Shaping a minibinder for the chemotaxis protein CheW

Our target is CheW from a Bacillota bacterium, an adaptor that couples chemoreceptors to the kinase CheA.

The target sequence is MLKQFVVFQLEDELYGIDIHQVMRIEKMLPLTRVPNAPSFVIGVCNLRGSVVPVIDLKKRLALPSRQDENAKIIIVNAGKQVVGMTIDATVDVSSIESDEIEPSPALVTGIDAQFIQGVAKISNRLLIILDMERVLTVDQFNVLENMD

We start from this 70-residue helical minibinder: SRRERYRAALQAYDNKALEALFSFVQNANAKGGDDDDDFEGLDDFANDPELIKLMKEAREAYQEYLEALQ

Folding the sequences together gives this model.
């Protein structure tokens, strides 16, 4: 089965989100800070009359987060939440056969495997496909399972 | 372990804060129609005593974890 992904860049790596979860991509918008929010929450914005929370996707994935004035916001809908996420650059839309998507190995660039749906190769590069429900939910992190 | 306690405390704070944030967003959108960039209720979010308590607990657990590393 052929699956389509919006491909974008965080640092030097390629990431993918199922195209059906992507609503749009925006330039950086004015954001209002949310006091006492988790560190990966940048703030909220008014997007055409709707309040949309925006997260720092690099911080959510525990990657080095560097300010980039040319960053963009990818707006996603994953279940019951519409959330903006900052990305370094858009790249393309890629089509990948589902049998070419491998389950994530335990060690993928310091990213917790719970956030990863799988990995694939495109144009001689690794594509890390994100599980947006895990990235955007408040359900369990795997910390307690690893510590007991 | 102290690391486990810190991680659990941080997770409790993050979960409660996200729940509160999504509730704020849902309520703001349910009121409808207002193109004003005034996000009423953010001060109430900032002063939520449960969030302040969880943040304090996470800070205390982090300090205990750091002391255990020395």
């Amino acid at each position: 089965m052929l699956k389509q992904f919006v491909v974008f860049q965080l640092e030097d790596e390629l990431y993918g989100i199922d195209i059906h979860q992507v609503m749009r991509i925006e330039k950086m918008l004015p954001l209002t800070r949310v006091p006492n929010a988790p560190s990966f929450v940048i703030g909220v914005c008014n997007l055409r009359g709707s309040v949309v929370p925006v997260i720092d996707l690099k911080k959510r994935l525990a990657l080095p987060s560097r300010q980039d004035e040319n960053a963009k916001i990818i707006i996603v809908n994953a279940g019951k939440q519409v959330v903006g996420m900052t990305i370094d650059a858009t790249v393309d839309v890629s089509s990948i056969e589902s049998d070419e998507i491998e389950p994530s190995p335990a060690l993928v660039t310091g990213i917790d495997a719970q956030f990863i749906q799988g990995v694939a190769k495109i144009s001689n590069r690794l594509l890390i496909i994100l599980d947006m429900e895990r990235v955007l939910t408040v359900d369990q992190f795997n910390v307690l399972e690893n510590m007991d | 372990s102290r690391r486990e306690r810190y991680r659990a405390a941080l997770q409790a704070y993050d979960n409660k804060a996200l729940e509160a944030l999504f509730s704020f967003v849902q309520n703001a959108n349910a009121k409808g129609g207002d193109d004003d960039d005034d996000f009423e209720g953010l001060d109430d979010f900032a002063n939520d005593p449960e969030l302040i308590k969880l943040m304090k607990e996470a800070r205390e657990a982090y300090q205990e974890y750091l002391e255990a590393l020395q």

The site is a largely hydrophobic surface on the target, formed by the loop around V34 to V41, strands carrying V44, N46, V51 and P53, and a patch near V138. The binder lays its first helix across it, with a loop and a second helix alongside. All structures and effects here come from computation, and none has been measured in the laboratory. Each candidate is compared with the parent sequence, meaning the best design so far.

We begin with R3->M, in the binder's first helix, where the arginine has no lasting contact with the target. Predicted binding is essentially unchanged. Methionine finds no partner either, and the parent sequence stays.

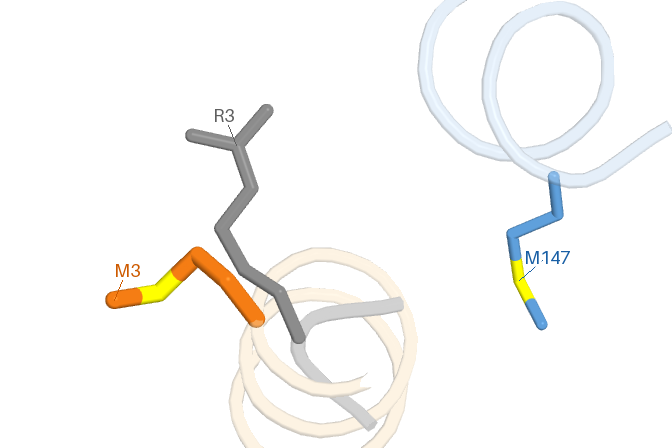
R3->M is shown near target M147, with the old side chain in gray, the new one in orange and target residues in blue. In every panel, a dashed line is a polar contact in that particular model; the text goes by what most predictions agree on, which may be fewer bonds.

Next is D34->F, in the binder's loop, where the aspartate just grazes target N46. This mutation is predicted to strengthen binding. F34 rests against target V51 and has a backbone hydrogen bond with target N46, so the likely benefit is a ring covering exposed hydrophobic surface. Elsewhere, binder N15 gains a hydrogen bond to target R60 and binder F22 reaches target L136, while binder A28 and A46 lose contacts. This becomes the parent sequence.

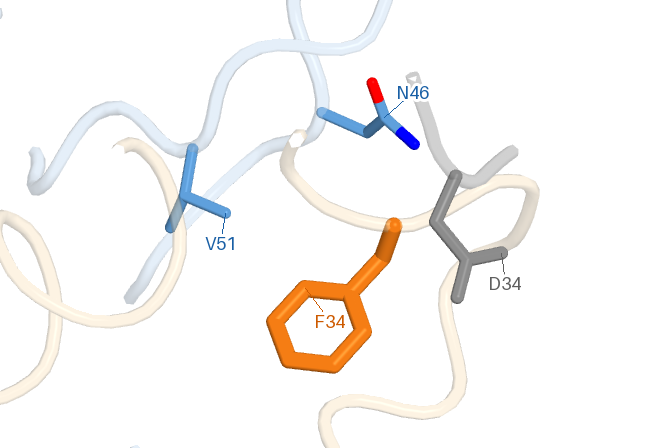
D34->F is shown with target N46 and V51, the old binder overlaid on the new pose.

In the same loop, D37->E lengthens an aspartate that lightly brushes target T32 and N46. The prediction hardly moves. Glutamate makes no steady contact, suggesting that the original touch matters little, and we keep D37.

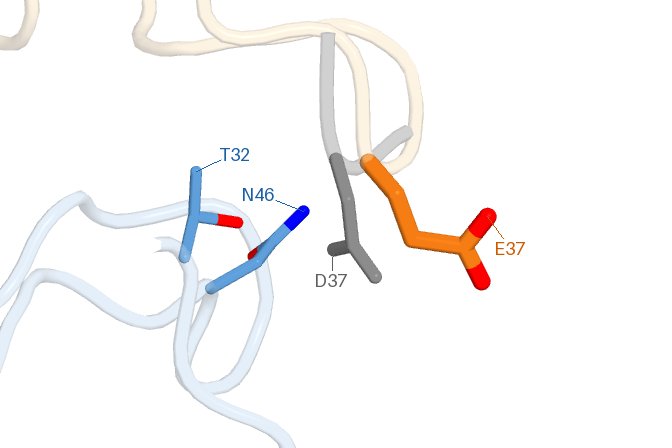
D37->E is shown with target T32 and N46.

A8->R replaces a first-helix alanine that stands clear of the target. It is predicted neither to strengthen nor to weaken binding. The arginine also stays out of contact, and we leave it behind.

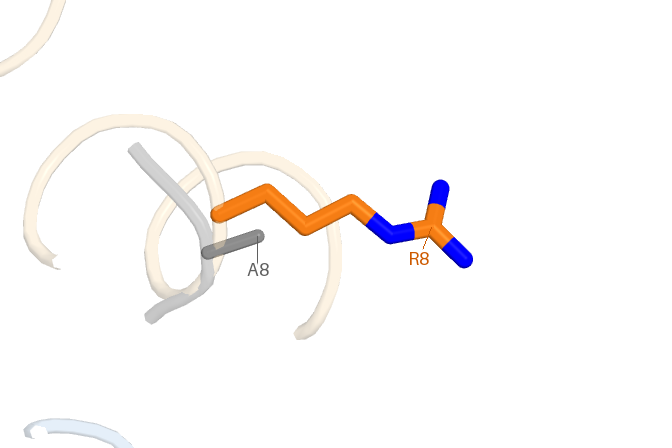
A8->R is shown with the old binder overlaid on the new pose and no target residue close enough to draw.

In the second helix, F45->N changes a ring that lies against target V34 and A37. Binding is predicted to weaken sharply, and the binder has no reliable modelled placement. A small polar amide probably cannot cover this hydrophobic patch, so F45 stays.

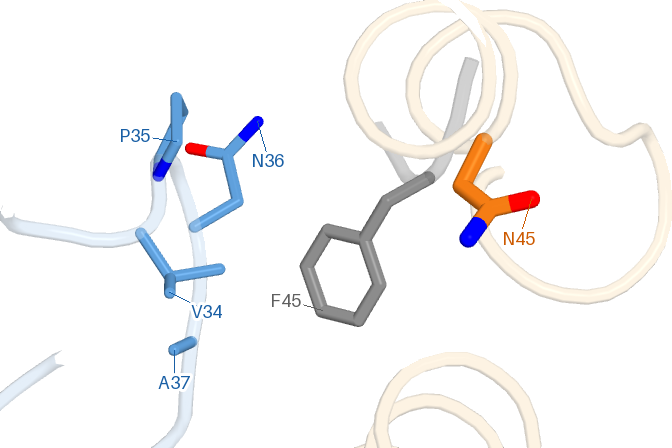
F45->N is shown with target V34, P35, N36 and A37, the variant overlaid on the earlier pose.

F45->Y adds a hydroxyl to that same ring, the one touching target V34 and A37. Here predicted binding holds about level. Tyrosine keeps the contact with target V34, though not with A37. Together, the two substitutions suggest that a bulky ring is what counts. The parent sequence retains phenylalanine.

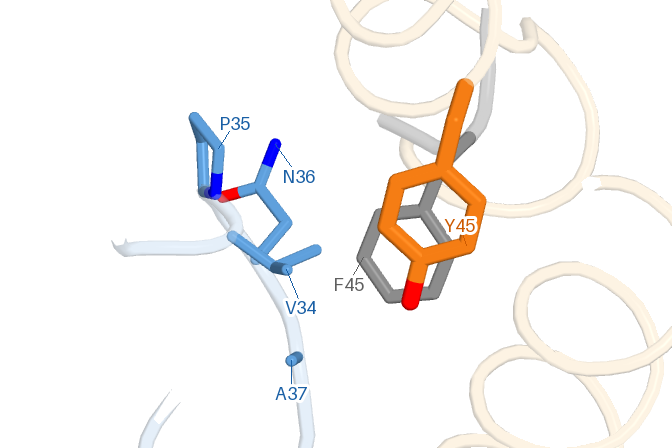
F45->Y is shown with target V34, P35, N36 and A37.

One residue along, A46->L enlarges an alanine that only skims target N36. The change is predicted to weaken binding. Leucine does reach target V34, but binder D14 loses target F40 and binder L21 loses target P53. The extra bulk may shift how the helices sit, and we keep alanine.

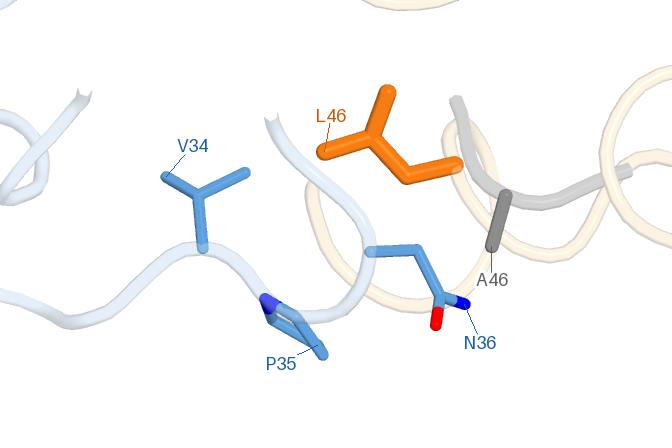
A46->L is shown with target V34, P35 and N36.

Back in the first helix, E19->V replaces a glutamate that leans on target V138. Weaker binding is predicted, with no dependable pose to inspect. Valine might seem a natural partner for another valine, but its branched side chain suits helices poorly, which could be the cost. We do not take it.

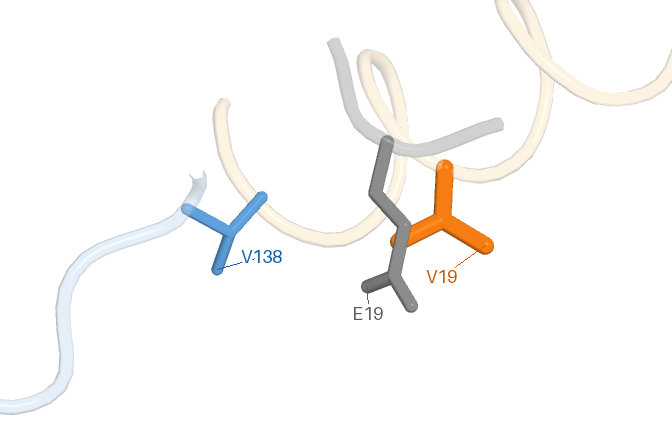
E19->V is shown with target V138.

R5->K exchanges positive residues at a first-helix position without steady target contact. Predicted binding stays much the same. Lysine likewise makes no lasting contact, and although a few others shuffle, the parent sequence stands.

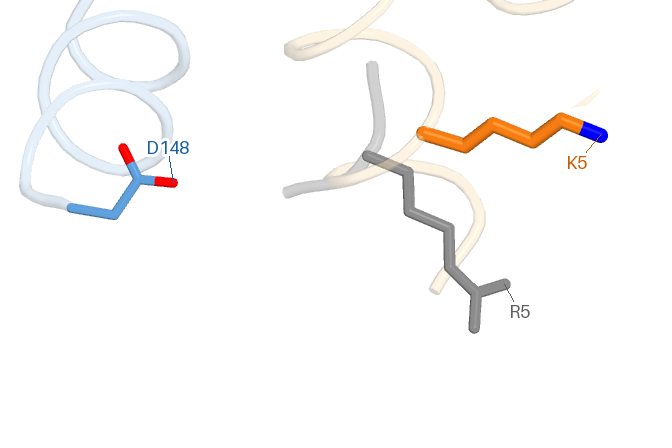
R5->K is shown near target D148.

L18->F alters a first-helix leucine that sits against target F40. This candidate is predicted to bind more weakly, and its placement is uncertain. A rigid ring may be too large for the space that leucine fills, even in hydrophobic surroundings. L18 remains.

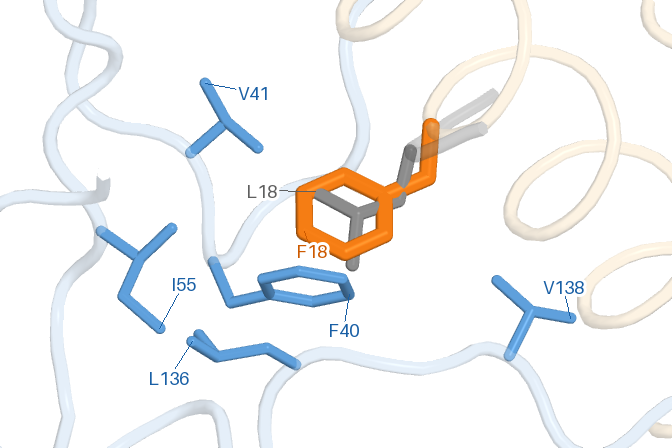
L18->F is shown among target F40, V41, I55, L136 and V138.

Y13->F removes the hydroxyl from a first-helix tyrosine that hydrogen-bonds to the backbone of target N36. We see a predicted strengthening of binding. The ring now lies against target N36 and A37, while the bond from binder N15 to target R60 disappears. Close packing on this loop apparently outweighs a hydrogen bond that must compete with water. F13 joins F34 in the parent sequence.

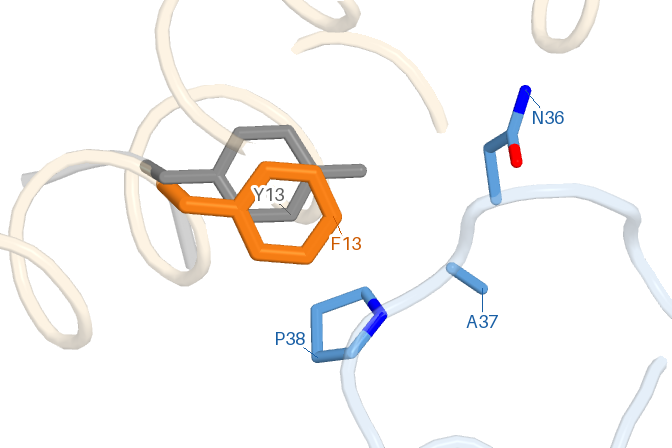
Y13->F is shown with target N36, A37 and P38.

In the third helix, Y62->R replaces a tyrosine lying away from the interface. It makes no appreciable difference to predicted binding. Arginine does not engage the target either, and it is not carried forward.

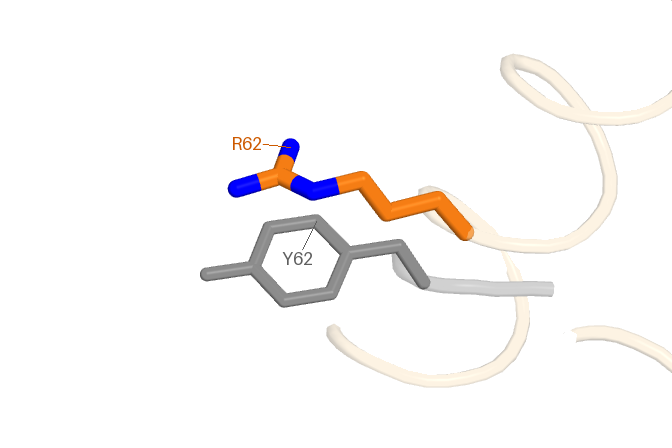
Y62->R is shown with no target residue close enough to draw.

A28->R, late in the first helix, changes an alanine in faint contact with target V51. It is predicted to weaken binding. Arginine packs against that valine, but binder F34 loses its backbone hydrogen bond with target N46. The long side chain plausibly crowds the binder's loop, so alanine stays.

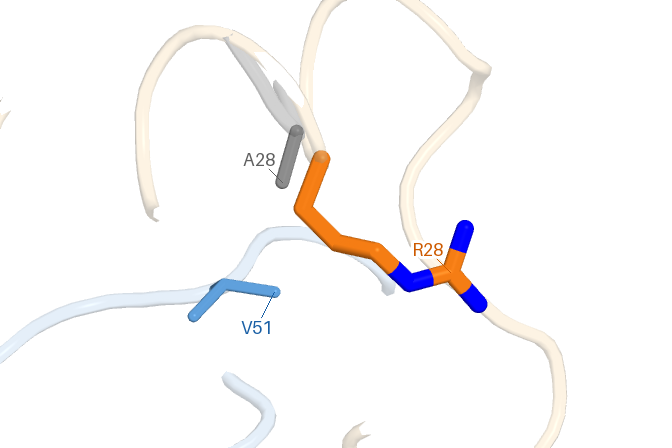
A28->R is shown with target V51.

K16->P sits midway along the first helix, where the lysine has no persistent target contact. Predicted binding falls steeply, and no trustworthy pose emerges. Proline lacks the backbone hydrogen a helix needs, so it probably disrupts the helix carrying much of the interface. We keep lysine.

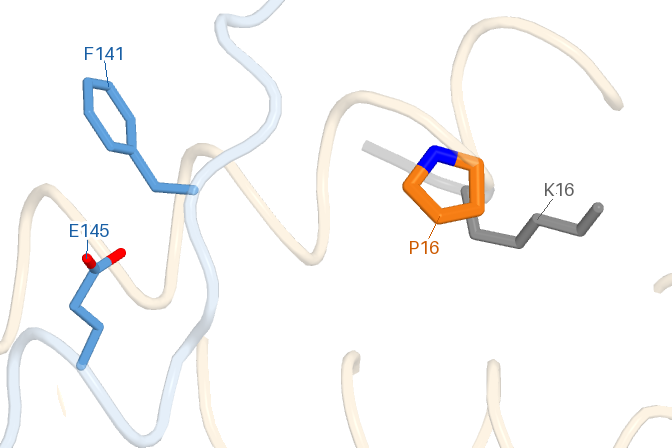
K16->P is shown near target F141 and E145.

E19->K returns to the glutamate resting on target V138 and reverses its charge. This is predicted to strengthen binding greatly. Lysine makes no steady target contact, and the contact gained, binder L51 on target N36, lies elsewhere, so contacts alone hardly explain the result. Target D139 and E145 are nearby, and lysine may turn repulsion into attraction. Valine also removed the negative charge, but offered neither a positive one nor lysine's comfort in a helix. K19 enters the parent sequence.

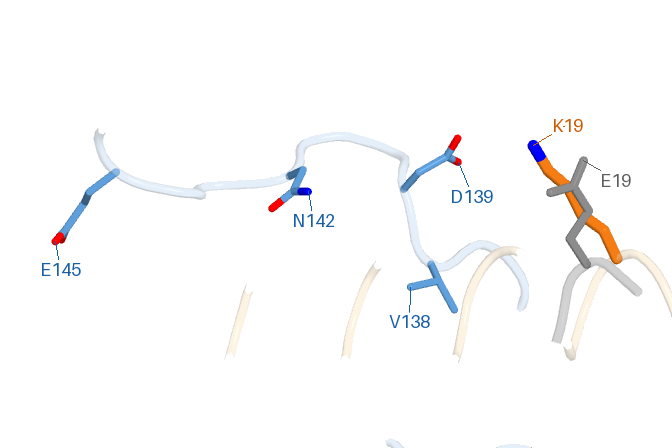
E19->K is shown with target V138, D139, N142 and E145.

D14->E extends a first-helix aspartate that touches target P38, F40 and V138. The mutation is predicted to weaken binding. Glutamate keeps the first two partners but loses target V138, and binder L51 leaves target N36. With the charge unchanged, length is the likely problem, and D14 stays.

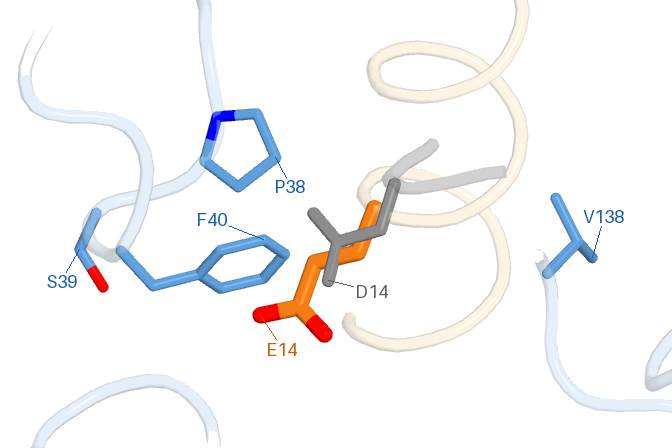
D14->E is shown with target P38, S39, F40 and V138.

R5->Y puts a ring in place of the arginine that has no lasting hold on the target. Much weaker binding is predicted, and the binder cannot be placed with confidence. Contacts do not explain this. Since lysine was tolerated in an earlier parent sequence, a flexible positive side chain may help, perhaps through nearby target D148. Arginine remains.

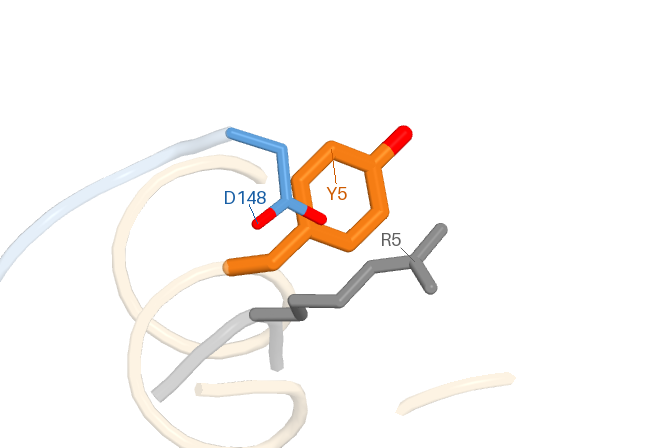
R5->Y is shown near target D148, the variant overlaid on the earlier pose.

V25->S changes a first-helix valine nestled against target V51 and P53. It is predicted to weaken binding severely. Serine still touches target P53 and adds a hydrogen bond to the backbone of target V51, but binder D14 and F45 lose contacts. The new bond probably cannot repay the lost hydrophobic packing, so we keep valine.

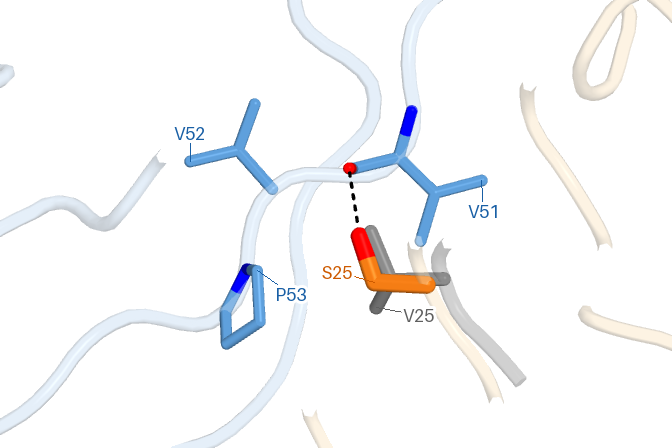
V25->S is shown with target V51, V52 and P53.

The best design overall carries Y13->F + E19->K + D34->F. It is predicted to bind much more strongly than the starting design, with a confidently modelled interface.

Its sequence is SRRERYRAALQAFDNKALKALFSFVQNANAKGGFDDDDFEGLDDFANDPELIKLMKEAREAYQEYLEALQ

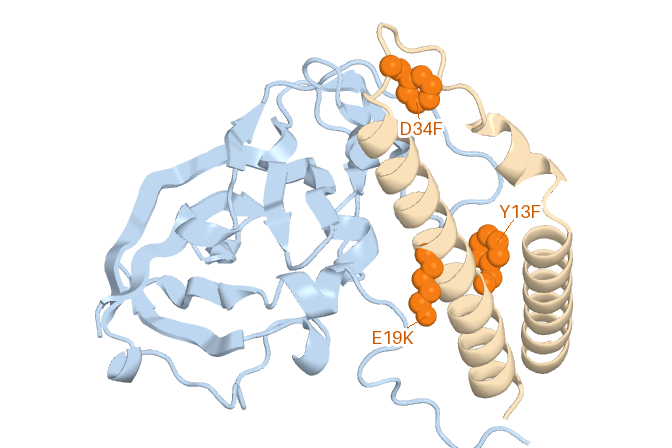
The final complex is shown with the target in pale blue, the binder in pale orange and the side chains that differ from the start as orange spheres.

So what does CheW want from a binder? The predictions favor an unbroken first helix with a well-fitted hydrophobic face: leucine at 18 against target F40, valine at 25 against target V51 and P53, and phenylalanine at 13 against target N36 and A37. They favor a phenylalanine at binder position 34, also on target V51, and an aromatic ring at 45 on target V34. Binder L21, F22, N29, F39 and L42 complete the core of the modelled interface, though these candidates never vary them.

Around that core, the predictions favor lysine at binder position 19 near the target's acidic residues, arginine or lysine at 5, the shorter aspartate at 14, and alanine at 28 and 46. They argue against proline or valine where tried in the first helix, extra bulk at 18, 28 or 46, a ring at 5, and small polar side chains at 25 or 45, even when one brings a new hydrogen bond.